# Editing an antibody Fv against a bacterial lipoyl-binding domain-containing protein

The target is a bacterial lipoyl-binding domain-containing protein: MSGDGRVKAPIPGIVTQIFVQVGDAVTLGQPLLILEAMKMENQIRAPRDGTLASVNVSAGEGVTLGQLLVELA

The starting Fv, with heavy (HC) and light (LC) chains each numbered sequentially, is: VH: QVQLQQSGSEMARPGASVKLPCKASGDDFNNQDIHWVKQRHGHGPEWIGNIDAGLGTVNYAEKFKNKVTLTVDRSSRTVYMHLSRLTSEDSAVYYCTRFDHNIGLDYWGQGTSLTVSS VL: DILMTQTPLSLPVSLGDQASISCRSSQNLVFSKGIILLEWYLQRPGQSPKLLIYKASNRASGVPDRFSGSGSGTDFTLKISRVEAEDLGIYYCFQTLQLPGTFGGGTKLEIK

Computed backbone of the complex, before any changes:
């Protein structure tokens, strides 16, 4: 399902590290980026196998609840 | 434009479970972030939790974590809130509402009035 | 959890009056780049809540310019420059800086 590739922020936080770039092949559960919230690091992981279609955030960026982080094709 | 359609009234007995539907129409369903709000008569709203209709990922307020389960049926474009082990304290109006990360809760269903009585 | 406290609980007015409603949060609601995660909602009698203001001061689509929001940090105000009958109801502030999102207890705007 195309909507199942849109990975959104599950909580507000700061993107501290991004592990992927457009075109990368990823597998279910693979860490994509780290979102720091309330002094805790939250790994944001691929919801399925796929190829990165977009990276919509930058390291150091604050994101709000539900903000698009990355999209798989 | 997003429209959220809820059932008007639901009745249940203490100890039972109910499943409250929220049917979305209009915009791309798989991009909707659907939140649920409880409002007891004469009280302010309480945030229950949310579900990403595309991924099915959920967040729950701790108060509701063992009471509520949110699910999605993409084929019918419907989100469900399951309430378990009902008591009279669960009698309330339950709203589903769309959350936009840049704006807030910008579209609301009309609410489902749940009555739990012996 | 972030506690949201509204005052007054009830605000009696005459049509045409200016009204001012206060919301205080237990934590600073200013987020990255100065974004303030504070919203105002109106619930008219028998209706669902309706979004009025987001990010403390931005009017939502279709909201008349007689509504204005202000404040930062922990203290926020909603003002109505000239109250009309359609403005009567209960006003709630809401924050999404932390989950669970939390509403204020409400301010009822009603006729004297």
């Amino acid at each position: 399902m195309s909507g199942d590739g849109r990975v959104k922020a599950p909580i507000p936080g700061i993107v501290t590290q991004i592990f992927v770039q457009v075109g990368d092949a990823v597998t279910l559960g693979q860490p994509l980026l780290i979102l720091e919230a309330m002094k805790m690091e939250n790994q944001i992981r691929a919801p399925r196998d796929g190829t990165l279609a977009s990276v919509n955030v930058s390291a150091g960026e604050g994101v709000t609840l539900g903000q698009l982080l990355v999209e798989l094709a | 434009q997003v429209q959220l359609q809820q059932s008007g009234s639901e009745m249940a007995r203490p100890g039972a479970s109910v499943k409250l539907p929220c049917k979305a129409s209009g915009d791309d369903f798989n991009n909707q972030d659907i939140h649920w709000v409880k409002q007891r008569h004469g009280h302010g709203p309480e945030w229950i939790g949310n579900i990403d209709a595309g991924l099915g990922t959920v967040n729950y307020a701790e108060k509701f974590k063992n009471k509520v389960t949110l699910t999605v049926d993409r084929s019918s474009r419907t989100v469900y809130m399951h309430l378990s082990r009902l008591t009279s304290e669960d009698s309330a109006v339950y709203y589903c509402t769309r959350f936009d990360h840049n704006i807030g809760l910008d579209y609301w269903g009309q609410g489902t009035s749940l009555t739990v009585s012996s | 959890d972030i506690l949201m406290t509204q005052t007054p609980l009830s605000l009696p007015v005459s049509l045409g009056d200016q009204a001012s409603i206060s919301c205080r949060s237990s934590q600073n609601l200013v987020f990255s780049k100065g974004i303030i995660l504070l919203e105002w909602y109106l619930q008219r009698p028998g209706q669902s809540p309706k979004l009025l203001i987001y990010k403390a001061s931005n009017r939502a689509s279709g909201v008349p310019d007689r509504f204005s929001g202000s404040g930062s940090g922990t203290d926020f105000t909603l003002k109505i420059s000239r109250v009309e009958a359609e403005d009567l109801g209960i006003y709630y502030c809401f924050q999404t800086l932390q989950l669970p999102g939390t509403f204020g207890g409400g301010t009822k705007l009603e006729i004297k």

All structures and binding outcomes here are computed, and none has been measured experimentally.

## The light-chain loops and CDR-H3

Step 1 introduces HC Phe99 to Asn and LC Phe31 to Glu, and predicted affinity falls sharply against the template (the best design so far, initially the starting Fv). In the template, HC Phe99 in CDR-H3 rests on target Leu65, while LC Phe31 in CDR-L1 covers target Gly13, Gly62, Val63 and Thr64. The variant cannot be placed reliably. Polar side chains probably suit this uncharged surface less well than aromatic rings, although the two edits cannot be separated.

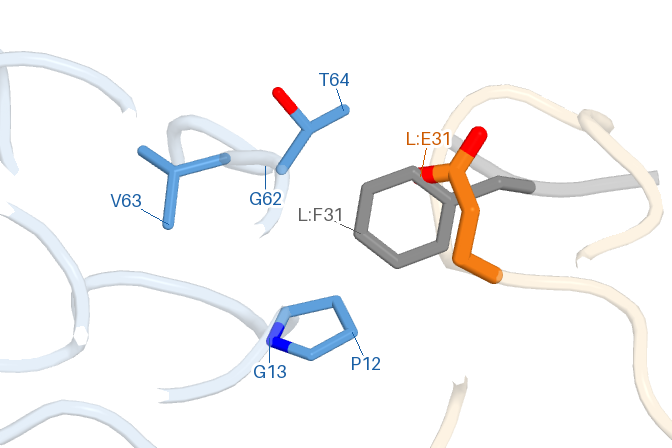
LC Phe31 to Glu beside target Gly13, Gly62 and Thr64, with the old side chain gray, the new one orange and target residues blue. Here and below, any dashes link polar atoms that lie close in one sampled model; the discussion ignores those that don't recur across predictions.

In step 2, the LC Leu97 to Asp variant is, by the model's reckoning, a much weaker binder than the template. This CDR-L3 leucine only grazes target Pro12, and the variant has no dependable bound structure. So slight a contact does not explain so large a loss.

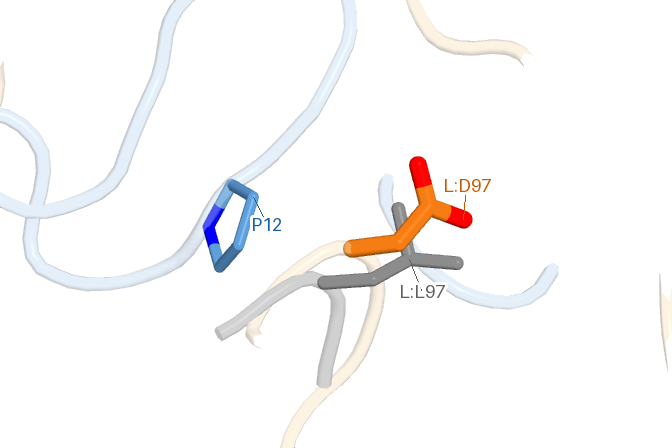
LC Leu97 to Asp beside target Pro12.

In step 3, LC Leu97 to Arg is predicted to be roughly binding-neutral. Arginine brushes target Pro12 as leucine does, and LC Ser32 settles against target Gly62. The position appears to tolerate a long, positive side chain, but the template keeps leucine.

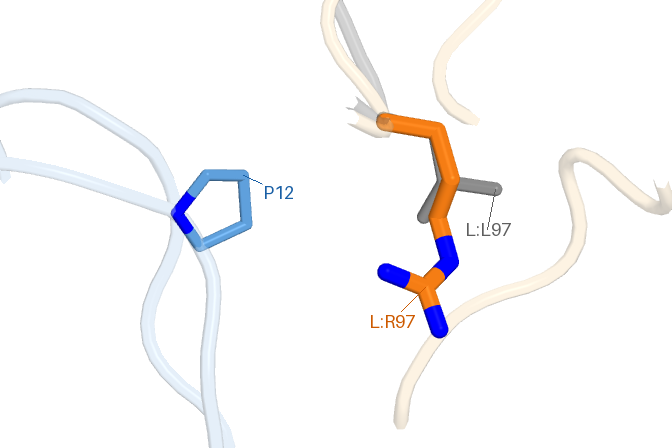
LC Leu97 to Arg beside target Pro12.

Following LC Phe31 to Pro and LC Thr96 to Val in step 4, the modelled complex shows impaired binding. LC Thr96 has only marginal contact with target Pro12, whereas LC Phe31 lies across the target strands carrying Gly13 and Gly62. The variant's placement is uncertain. Loss of the aromatic ring is a plausible cause, though neither edit is tested alone.

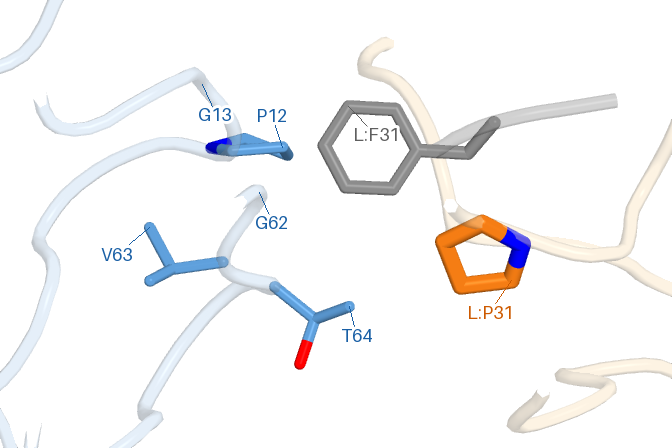
LC Phe31 to Pro beside target Gly13, Gly62 and Thr64.

With LC Leu99 to Tyr in step 5, the Fv is predicted to bind far less tightly. The leucine, in CDR-L3, nestles against target Ile11 and Leu65, and no convincing arrangement emerges for tyrosine. This aliphatic patch may not accommodate a bulky ring.

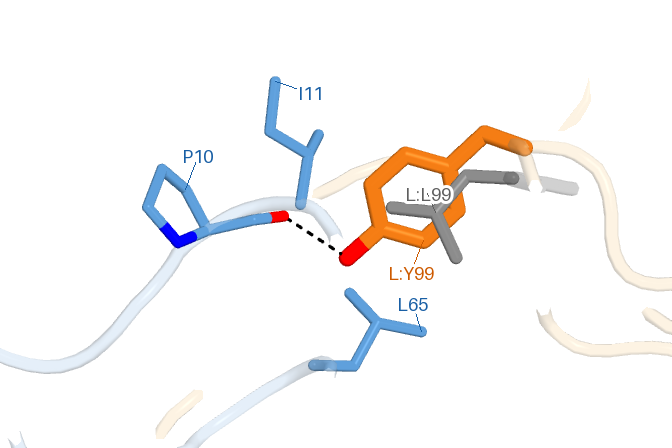
LC Leu99 to Tyr beside target Pro10, Ile11 and Leu65.

In step 6, LC Ser32 to Gly is expected to make the Fv bind worse. Serine's faint contact with target Gly62 gives way to a faint one with target Ile14. Target Lys8 gains a hydrogen bond from HC Asn31 and a salt bridge with HC Asp52, and LC Phe31 exchanges target Thr64 for Pro12. However, HC Leu55 leaves target Pro47, and HC Asn59 loses its hydrogen bond to the target Pro10 backbone. A more flexible CDR-L1 may let the whole interface shift.

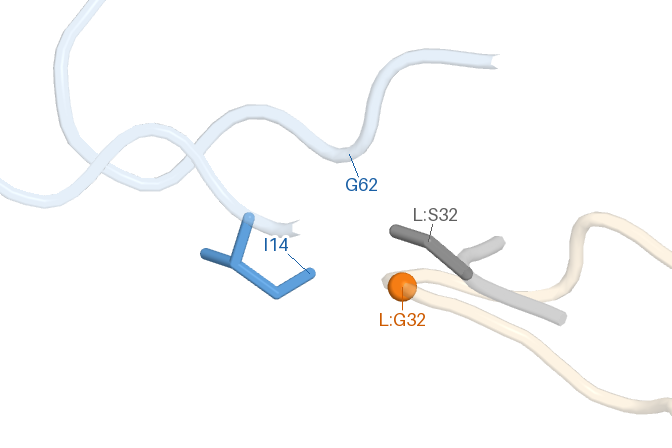
LC Ser32 to Gly beside target Ile14 and Gly62.

With LC Ser32 to His introduced in step 7, predicted affinity rises. Where serine hardly reaches the target, histidine lies against target Ile14, Glu61 and Gly62 and hydrogen-bonds to the Gly62 backbone. Its polar ring seems to supply both the reach and the hydrogen bonding that these strands can use. This variant becomes the template.

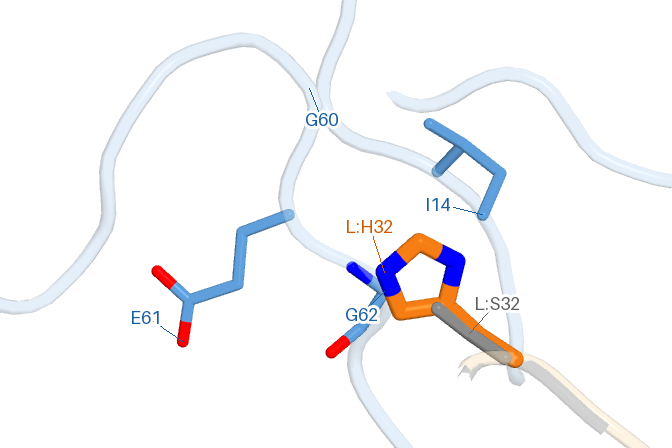
LC Ser32 to His beside target Ile14, Glu61 and Gly62.

## CDR-H1, CDR-H2 and CDR-L1

In step 8, the model rates the HC Asn31 to Lys variant a stronger binder than the template. This CDR-H1 position keeps its packing against target Arg6 and its backbone hydrogen bond to target Lys8, but loses asparagine's side-chain bond to Lys8 and brings a positive charge near Arg6. These local changes do not explain the gain. It may arise elsewhere, as HC Asp52 forms a salt bridge with target Lys8 and LC Phe31 reaches target Ile14. The edit is carried forward.

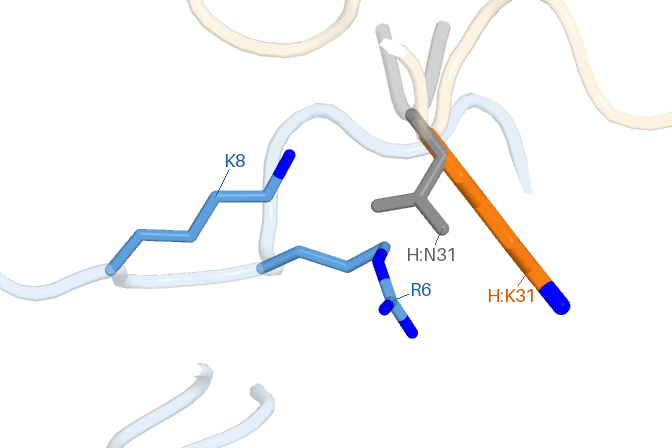
HC Asn31 to Lys beside target Arg6 and Lys8.

In step 9, HC Lys31 to Gly is computed to be about neutral for binding. Both packing and charge repulsion with target Arg6 disappear, while the backbone bond to target Lys8 survives. HC Asp52 loses its salt bridge, but HC Asp28 forms one with target Arg6 and HC Asn30 meets target Gly3. These changes may cancel out, and the template retains lysine.

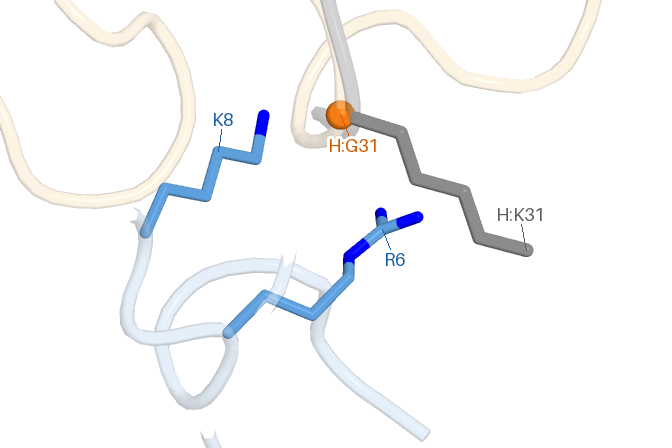
HC Lys31 to Gly beside target Arg6 and Lys8.

After LC Phe31 to Tyr and LC Leu37 to Tyr in step 10, the modelled complex shows severely impaired binding. Both original residues contact target Thr64, and the phenylalanine also covers target Pro12 to Ile14, Gly62 and Val63. The variant has no trustworthy bound position. An added hydroxyl and a larger neighbour could crowd this patch, but either edit might be responsible.

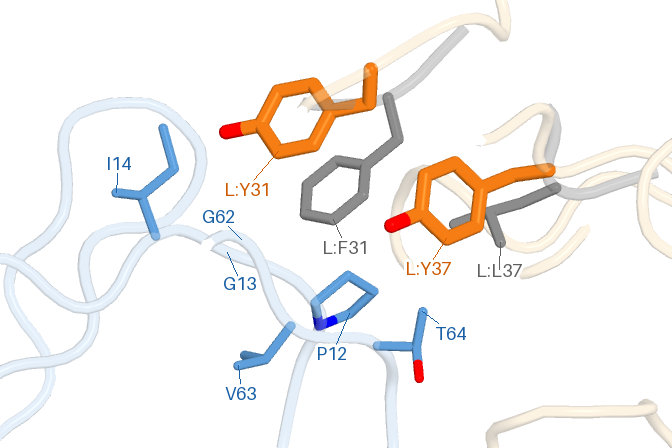
LC Phe31 to Tyr and LC Leu37 to Tyr beside target Gly13, Gly62 and Thr64.

With HC Asn30 to Asp and HC Asn59 to Val in step 11, the Fv is predicted to bind more tightly. HC Asn30 merely skims target Gly3, whereas aspartate sits against it and hydrogen-bonds to its backbone, a role well suited to a carboxylate. Nearby, HC Asp33 gains packing and a salt bridge with target Lys8. HC position 59, in CDR-H2, stays at the fringe of target Pro10. The contacts point toward the aspartate, but its contribution is not isolated. Both edits enter the template.

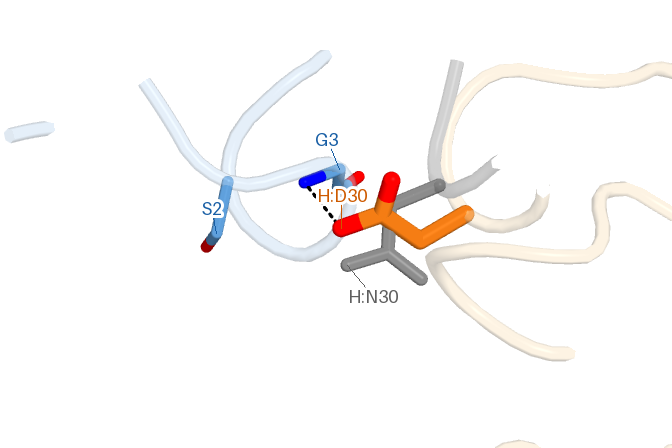
HC Asn30 to Asp beside target Ser2 and Gly3.

## CDR-H2 and the light-chain loops

In step 12, HC Leu55 to Ile and LC Leu97 to Asp together make the Fv bind worse in the prediction. Isoleucine preserves the CDR-H2 contacts with target Asp4 and Pro47, and aspartate remains in glancing contact with target Pro12. LC Leu99 gains target Pro12, while LC Phe31 loses target Ile14. These small shifts do not reveal which edit matters.

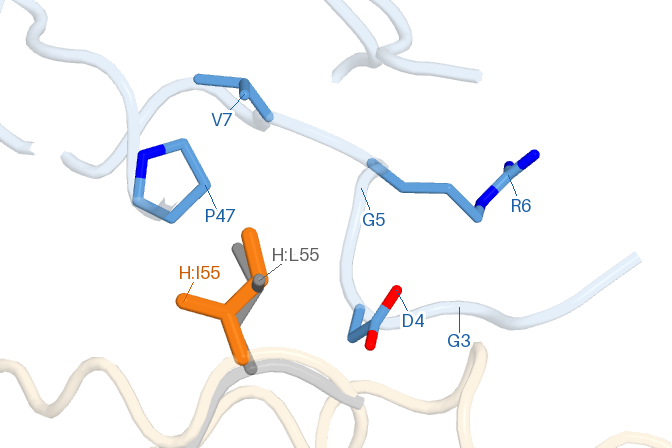
HC Leu55 to Ile beside target Asp4, Arg6, Val7 and Pro47.

With LC Leu97 to Asp introduced alone in step 13, predicted affinity falls. Contact with target Pro12 stays minimal, LC His32 gains a hydrogen bond to the target Gly60 backbone, and LC Phe31 again loses target Ile14. Aspartate is thus sufficient for a loss. Given the earlier tolerance of arginine, negative charge or an altered loop shape is a likelier cause than lost hydrophobicity.

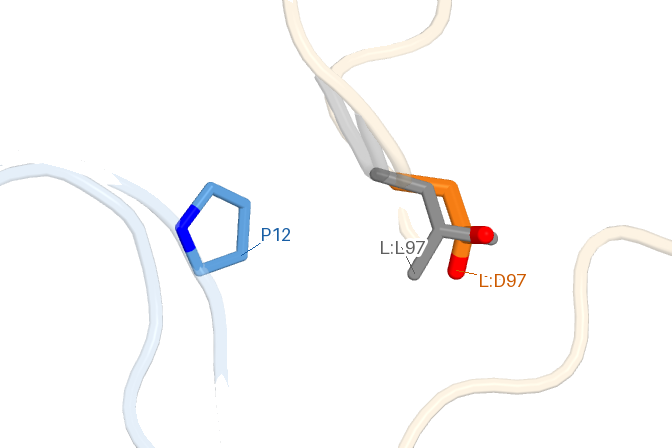
LC Leu97 to Asp beside target Pro12.

In step 14, the HC Leu55 to Ile variant is modelled as about as good a binder as the template. Isoleucine keeps target Asp4 and Pro47 and adds Arg6 and Val7 without evident benefit, so it is not adopted. This points to LC Asp97 as the liability in step 12. LC Phe31 loses target Ile14 here too, so that change alone is unlikely to explain the aspartate's cost.

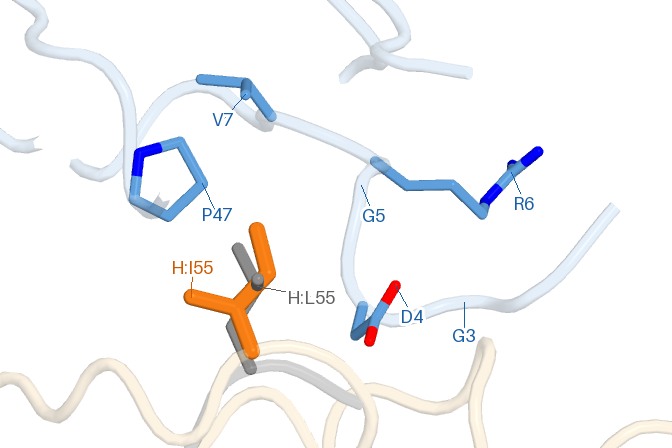
HC Leu55 to Ile beside target Asp4, Arg6, Val7 and Pro47.

In step 15, LC Leu99 to Phe is a predicted loss for binding. Leucine fits against target Ile11 and Leu65, whereas phenylalanine scarcely meets Ile11 and loses Leu65. LC Phe31 also parts from target Ile14. Together with the tyrosine result, this suggests that the patch prefers a branched aliphatic shape to a flat ring.

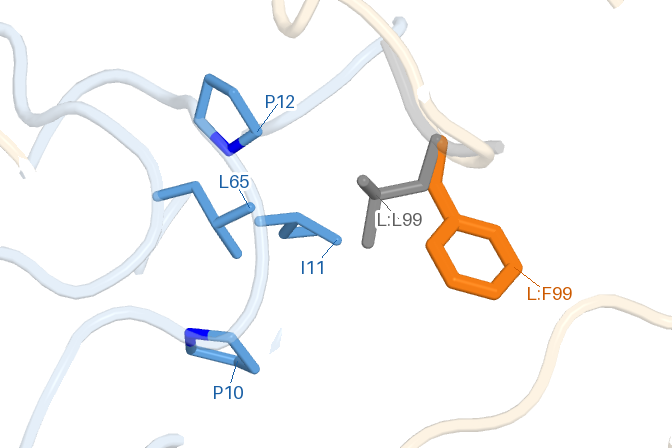
LC Leu99 to Phe beside target Ile11 and Leu65.

Following LC Lys33 to Asn and LC Leu97 to Asp in step 16, the complex shows weaker computed binding. Neither residue at LC position 33 makes lasting contact with the target, and LC position 97 still only brushes target Pro12. LC Phe31 and LC His32 both lose target Ile14. The result matches the other LC Asp97 variants and leaves the effect of LC Asn33 unresolved.

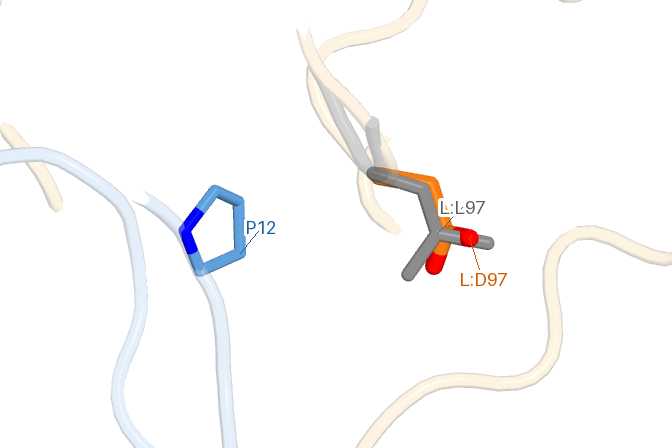
LC Leu97 to Asp beside target Pro12.

## The whole interface

The best design is the template from step 11, carrying HC Asn30 to Asp, HC Asn31 to Lys, HC Asn59 to Val and LC Ser32 to His. It has a confidently modelled interface and is predicted to bind far better than the starting Fv. Its sequence is: VH: QVQLQQSGSEMARPGASVKLPCKASGDDFDKQDIHWVKQRHGHGPEWIGNIDAGLGTVVYAEKFKNKVTLTVDRSSRTVYMHLSRLTSEDSAVYYCTRFDHNIGLDYWGQGTSLTVSS VL: DILMTQTPLSLPVSLGDQASISCRSSQNLVFHKGIILLEWYLQRPGQSPKLLIYKASNRASGVPDRFSGSGSGTDFTLKISRVEAEDLGIYYCFQTLQLPGTFGGGTKLEIK

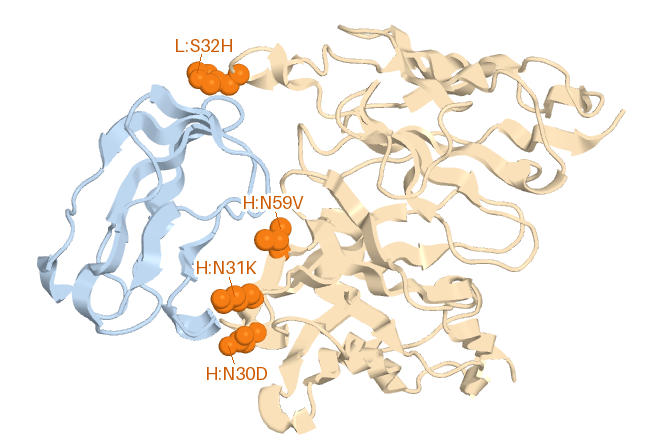
The final complex, with the target pale blue, the binder pale orange and side chains that differ from the start as orange spheres.

On the light chain, the predictions favor phenylalanine at position 31 over target Gly13 and Gly62, histidine at 32 against target Ile14 and Gly62, and leucine at 99 against target Ile11 and Leu65. HC Phe99 on target Leu65, HC His101 and LC Leu37 at target Thr64, and LC Gln98 on target Met38 complete this surface, although none is tested individually.

On the heavy chain, the favored design places Asp30 at the target Gly3 backbone, an edit assessed only alongside HC Val59, and pairs HC Asp33 and HC Asp52 with target Lys8. HC position 31 bonds through its backbone and accepts lysine or glycine, while HC position 55 accepts leucine or isoleucine.

The predictions disfavor aspartate at LC position 97, aromatic rings at LC position 99 and glycine at LC position 32. They also argue for keeping LC Phe31, since every variant replacing it is predicted to bind less well, though always with a second edit present.